# Substitutions in a minibinder against a DUF493 domain-containing protein

The target was a DUF493 domain-containing protein from Flavobacteriales.

Target sequence, possibly a single domain: MLGMSQNETEEIKRERLRKQLDETHVWPCDFTFKFIVSSDKEGEATLKEIFSDTARFSTRASRNGRFHAFTITERVNSAEQVFDRYESASKIRGIISM

Starting 80-residue minibinder: SLQELQERLKELLIFMLEFLKDSYAEFRSGEITRAIYQFTLSLARKILDAIQKFADENPKVKAKIQPYIDEIYRFMKEHN

In silico complex, binder last:
């Protein structure tokens, strides 16, 4: 087998996730996004710009304060909107999308 | 420095496990759906796989952080 036959391409993994989202949700619905950001970055401000003004934010710091976890609940219209939020957030330096 | 990187990764891995434990508790209490919990696990798995790959390529880092990586993989398997 040529190359890494056990590993999936990013496009195949994305499409699998899209199908899982569509199968388990009725759009529109409230969706919960989870991120970890490095505390020495401006990630919180950028996350607040990405999500709507009506999104609900919850945050918690790591033991030594190097990281913050964000839980963001927003009403979304489609799996595509979920991906759009994660793609926008992925540009934040020090972001970890969970 | 290498020591600083090891300590940041250790803190991150401990925090990730705490976050997953909280997400599991939220699922069990009904605060989030099974679908949202499973999605969270799938994204966390991608991050953990990337950290594992980095550790495999950097033996001194691996020696320090592998036990934390192993604990998260175990958690995910046992709380699927």
């Amino acid at each position: 087998m040529l190359g890494m036959s056990q590993n999936e391409t990013e496009e195949i993994k994305r499409e699998r996730l899209r199908k899982q989202l569509d199968e388990t949700h009725v759009w529109p619905c409230d969706f919960t996004f989870k991120f970890i950001v490095s505390s020495d970055k401006e990630g919180e401000a950028t996350l607040k710009e990405i999500f709507s003004d009506t999104a609900r934010f919850s945050t918690r710091a790591s033991r030594n304060g190097r990281f913050h976890a964000f839980t963001i609940t927003e009403r979304v219209n489609s799996a595509e909107q979920v991906f759009d939020r994660y793609e926008s957030a992925s540009k934040i330096r020090g972001i970890i999308s969970m | 420095s290498l020591q600083e990187l090891q300590e940041r990764l250790k803190e991150l891995l401990i925090f990730m496990l705490e976050f997953l434990k909280d997400s599991y508790a939220e699922f069990r209490s009904g605060e989030i759906t099974r679908a949202i919990y499973q999605f969270t696990l799938s994204l966390a798995r991608k991050i953990l796989d990337a950290i594992q790959k980095f550790a495999d390529e950097n033996p001194k880092v691996k020696a320090k952080i592998q036990p934390y990586i192993d604990e998260i993989y175990r958690f995910m398997k046992e709380h699927n």

All structures and outcomes below were computational predictions, and none was confirmed by experiment.

## Round 1: E11Y and E18D

Together, E11Y and E18D in helix 1 ranked far worse than the starting design. Binder E11 had hydrogen-bonded to the target's S62–R66 loop and formed a salt bridge with R66, while binder E18 had paired with target R60. The variant could not be placed reliably on the target, leaving its contacts and each substitution's share of the loss unknown.

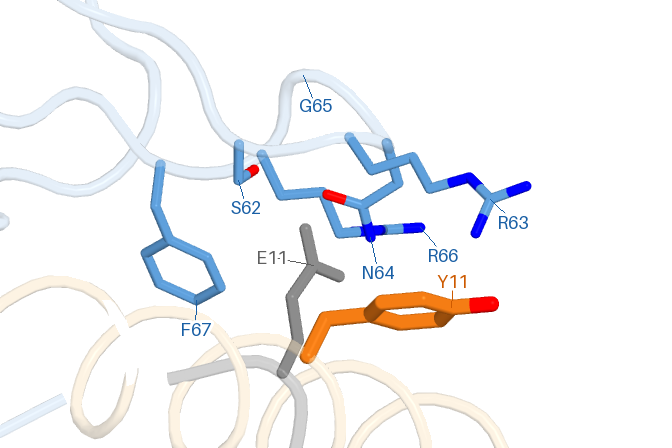
E11Y beside target residues S62 to F67, with the old side chain in gray, the new one in orange and the target's residues in blue. The close-ups each come from a single predicted structure, whose polar contacts are dashed; the description keeps to bonds found in a majority of the models.

## Round 2: E11Y

On its own, E11Y ranked worse than the starting design. Tyrosine touched only target N64, giving up the R66 salt bridge and the hydrogen bonds to S62 and the backbone of N64, G65 and R66. This loop probably suited a compact carboxylate, which can accept several hydrogen bonds at once, better than a bulky neutral ring.

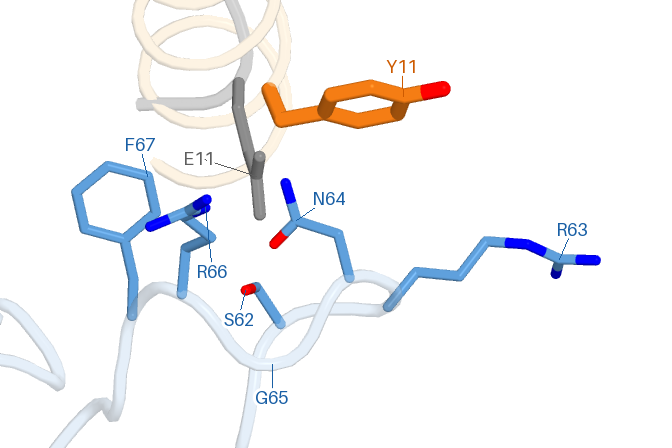
E11Y with the target's S62–R66 loop and F67.

## Round 3: L12T

With L12T in helix 1, the design was far less likely to bind, by the model. Leucine had rested against target F67 and I96, and no dependable binding arrangement emerged with threonine. A polar, β-branched side chain may have suited neither this hydrophobic patch nor the helix. The starting design remained the current lead.

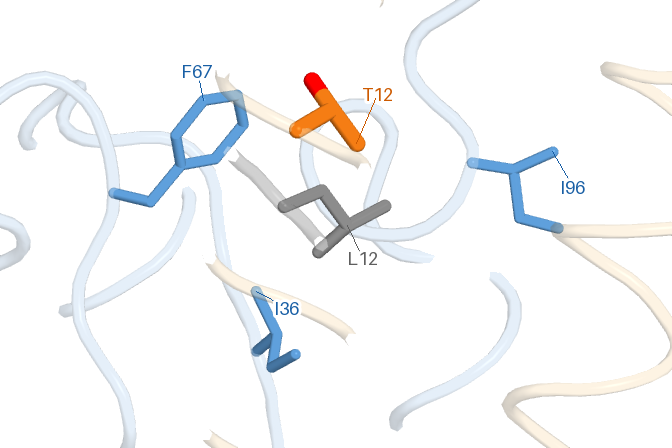
L12T near target I36, F67 and I96.

## Round 4: T40R

The modelled interface improved with T40R in helix 2. Threonine had only grazed target M98, whereas arginine lay against both K34 and M98. Binder E11 also gained a hydrogen bond to target N64. The longer reach apparently outweighed the cost of a positive charge near target K34, and this variant became the current lead.

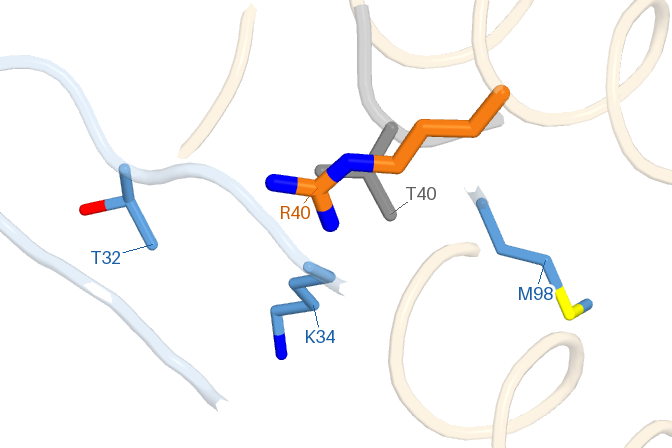
T40R with target T32, K34 and M98.

## Round 5: L12W

L12W ranked far worse than the current lead. Tryptophan kept the contact with target F67 but lost I96, and a salt bridge gained between binder E18 and target R60 did not compensate. The indole was perhaps too large for the space leucine had occupied.

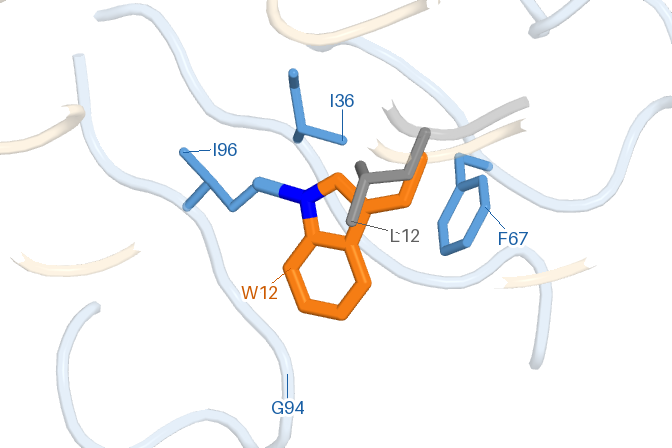
L12W among target I36, F67, G94 and I96.

## Round 6: Q38N

Q38N in helix 2 left the ranking essentially unchanged and was not kept. Neither amide made lasting contact with the target, which probably explained why shortening the side chain mattered so little.

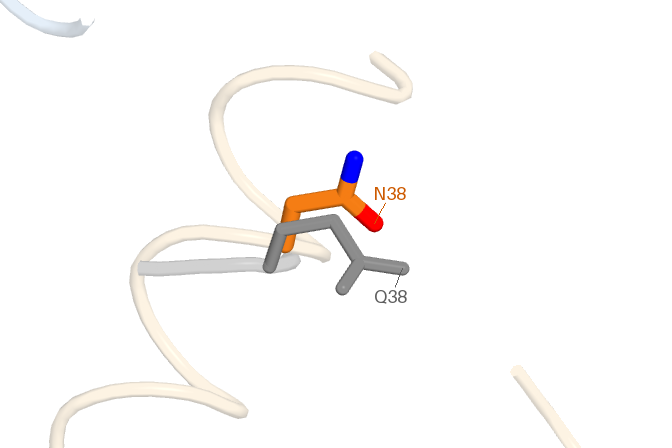
Q38N, with no target residue near enough to be drawn.

## Round 7: F15Y

The modelled interface deteriorated sharply with F15Y in helix 1. Like phenylalanine, tyrosine sat against target I36, R60 to S62 and F67 to A69. It added hydrogen bonds to the backbone of target R60 and A69, while binder E11 lost its hydrogen bond to target N64. These contacts did not readily explain so large a loss, although burying a hydroxyl can cost more than its hydrogen bonds return.

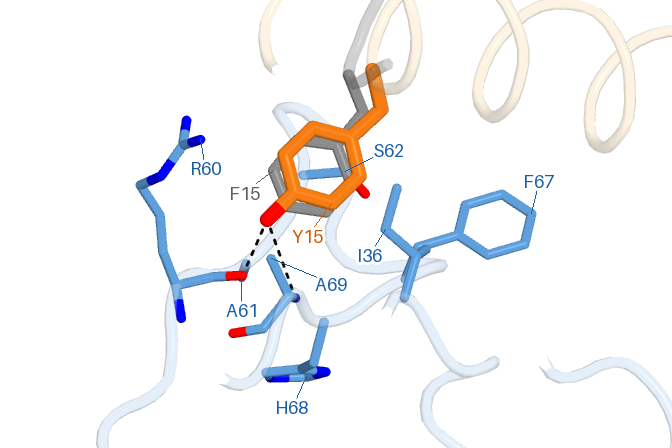
F15Y with target I36, R60 to S62 and F67 to A69.

## Round 8: F19E and D22Y

Combining F19E and D22Y in helix 1 made the design more likely to bind, by the model. At position 19, glutamate kept the contacts with target I36, A69 and M98, lost that with K34 and formed a salt bridge with R60. At position 22, tyrosine leaned against target R60 in place of the aspartate's salt bridge, and binder E18 gained an ion pair with the same arginine.

Surrounding target R60 with carboxylates and an aromatic ring plausibly helped, but this round did not separate the substitutions. Both joined T40R in the current lead.

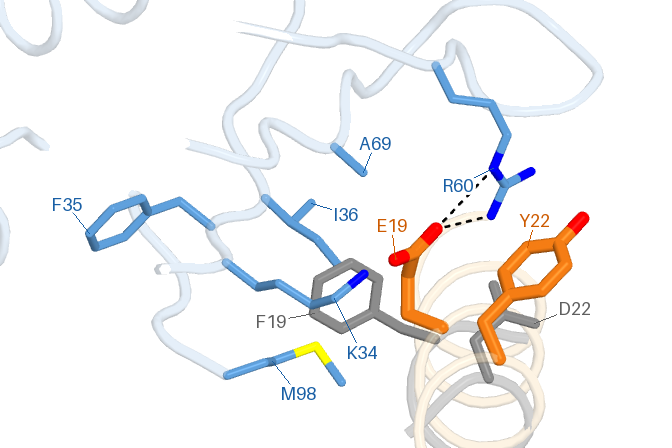
F19E and D22Y with target K34, F35, I36, R60, A69 and M98.

## Round 9: I36H

I36H, in the binder's helix 2, ranked better and was carried forward. Isoleucine had touched target H25 and F31; histidine met F31 and T32 and hydrogen-bonded to the T32 backbone. Nearby, binder A35 gained contact with target T24, and binder F39 with target F31 and V82. A ring able both to pack and to hydrogen-bond may have seated this end of the helix more closely against the target strand.

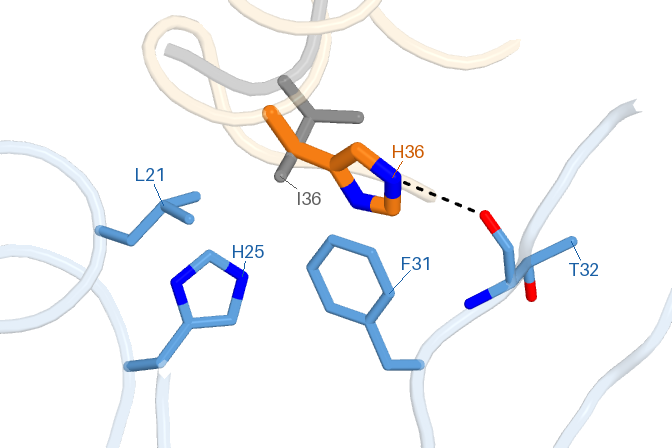
Binder I36H beside target L21, H25, F31 and T32.

## Round 10: Y22D and N80Q

The pair Y22D and N80Q ranked about level with the current lead and was not retained. Aspartate restored the salt bridge from position 22 to target R60, while the binder's terminal residue had no persistent target contact in either form. This suggested that either way of engaging R60 was acceptable, and that tyrosine had not been essential to the gain in round 8.

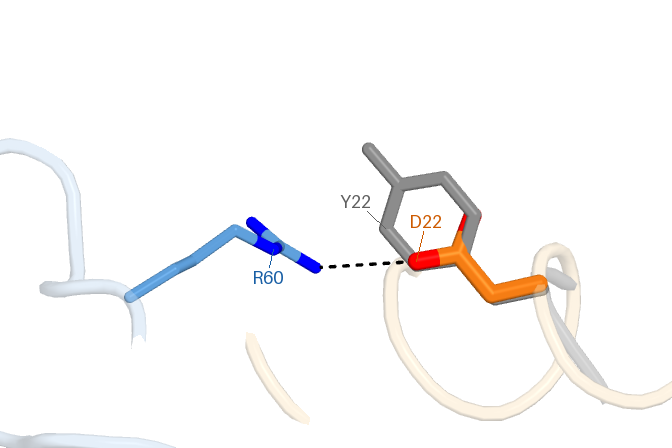
Y22D next to target R60.

## Round 11: A44M

A44M in helix 2 neither improved nor worsened the modelled interface appreciably, and the current lead stood. Methionine touched target M98, as alanine had, while binder L20 lost its contact there. The larger side chain may simply have taken over a neighbour's role.

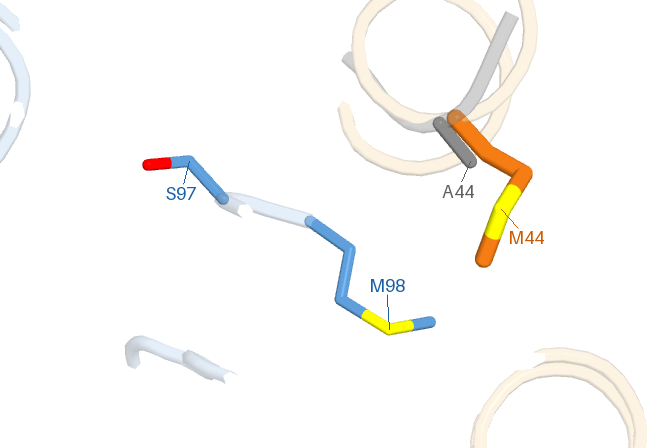
A44M with target S97 and M98.

## Round 12: F15L and E19W

By the model, the design carrying F15L and E19W was less likely to bind. Leucine retained only target I36 and A69 from the phenylalanine's broad footprint. Tryptophan lay against target K34, R60 and A69, but lacked the salt bridges that binder E19 made with K34 and R60 in the current lead.

Elsewhere, binder E4, M16 and Y22 gained interactions with target R66, M98 and R60, respectively, while binder A35 lost target T24 and binder F39 lost target F31. Reduced packing, lost charge pairing or both could have caused the decline.

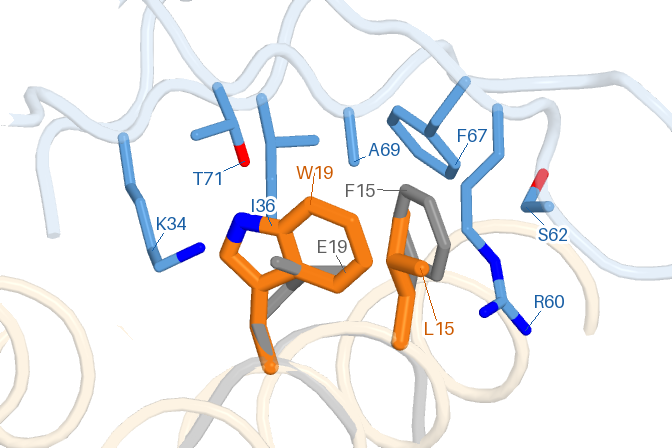
F15L and E19W with target residues including K34, I36, R60, F67 and A69.

## Round 13: F15I and R40H

F15I with R40H made little difference to the ranking, and neither was kept. Isoleucine reached only target I36, S62 and A69. Histidine preserved the arginine's contacts with target T32, K34 and M98, added a hydrogen bond to the M98 backbone and removed the like charge beside K34.

Binder E4 gained a salt bridge with target R66, and binder L12 and M16 met target I36, while binder E26 lost its pairing with target K34. Gains and losses may have cancelled, but neither substitution was tested alone.

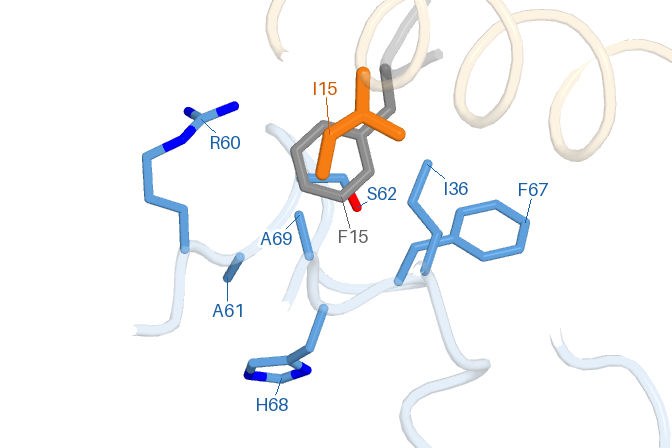
F15I amid target I36, R60 to S62 and F67 to A69.

## Round 14: E11Q and T33W

When E11Q was combined with T33W in the loop between the binder's first two helices, the modelled interface deteriorated. Glutamine touched only target N64, losing the glutamate's hydrogen bonds and salt bridge. Tryptophan kept the threonine's contact with target T24 but not H25, and binder K46 lost its salt bridge with target E10. The resemblance to round 2 pointed to the missing carboxylate, though T33W could also have contributed.

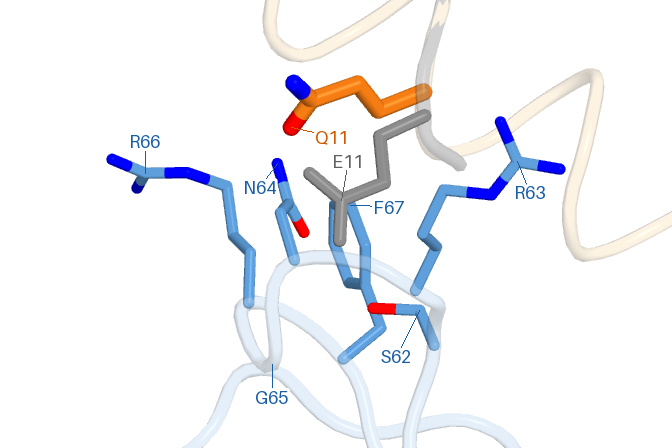
E11Q alongside target residues S62 to F67.

## Round 15: L12A

L12A left the design about as likely to bind, by the model, and was not adopted. Alanine kept target F67 but lost I96, while binder F39 and S42 gained contacts with target L21 and L17, respectively. Leucine's full bulk thus seemed dispensable. The losses with threonine and tryptophan more likely reflected polarity, shape or excess size, although both had been tested on earlier leads.

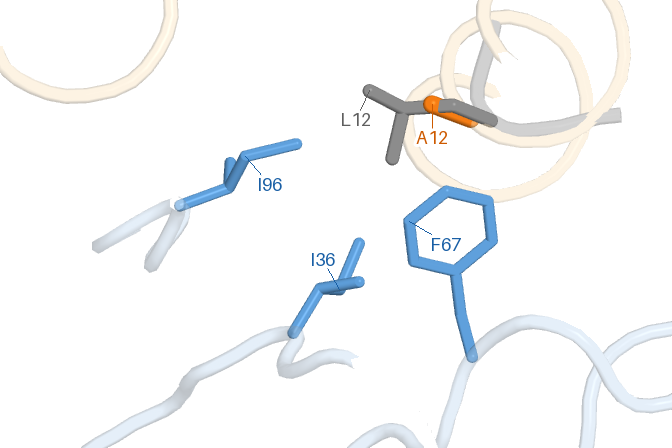
L12A near target I36, F67 and I96.

## Round 16: S42M

S42M in helix 2 ranked much the same as the current lead and was not carried forward. Serine had only brushed target L17, whereas methionine settled against it. The contacts did not explain why this added hydrophobic packing brought no benefit.

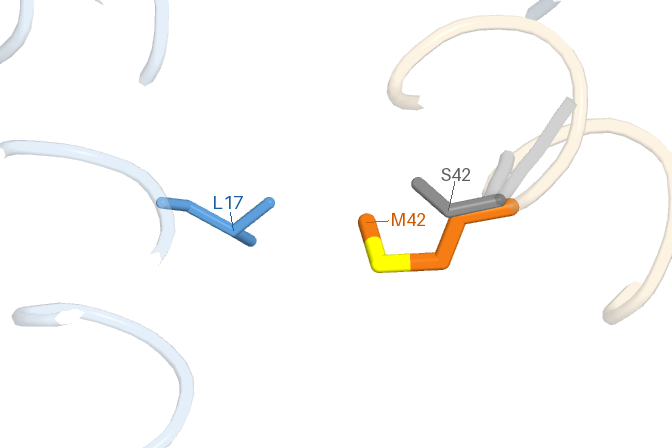
S42M beside target L17.

## Final design: F19E, D22Y, I36H and T40R

The best design overall was the lead from round 9. It ranked far better than the starting design, and its interface was predicted with confidence.

Final sequence: SLQELQERLKELLIFMLEELKYSYAEFRSGEITRAHYQFRLSLARKILDAIQKFADENPKVKAKIQPYIDEIYRFMKEHN

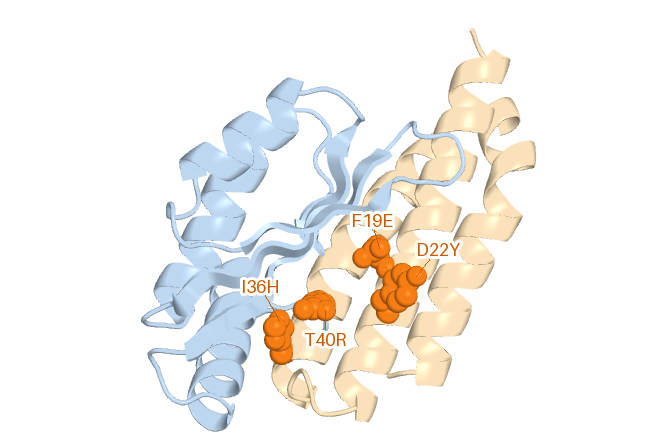
The whole final complex, with the target in pale blue, the binder in pale orange and the side chains that differ from the start as orange spheres.

## What the predictions favored against this target

On binder helix 1, the predictions favored glutamate at position 11 for the target's S62–R66 loop, leucine or alanine at 12 beside target F67, and phenylalanine at 15 against the strands bearing target I36 and A69. Isoleucine at 15 was tolerated alongside R40H. Binder E18, E19 and E26 complemented the positive charges of target R60 and K34, and either tyrosine or aspartate served at 22.

On helix 2, they favored side chains that combined packing with hydrogen bonds to the target T32 backbone: histidine at 36, by target F31, and arginine at 40, reaching target K34 and M98. Binder F39, L43 and I47 supplied hydrophobic contacts but were never varied. Extra bulk at 42 or 44 added no clear benefit.

By the model, the changes to avoid were loss of the carboxylate at 11, threonine or tryptophan at 12, tyrosine at 15, and the combination of F15L with E19W.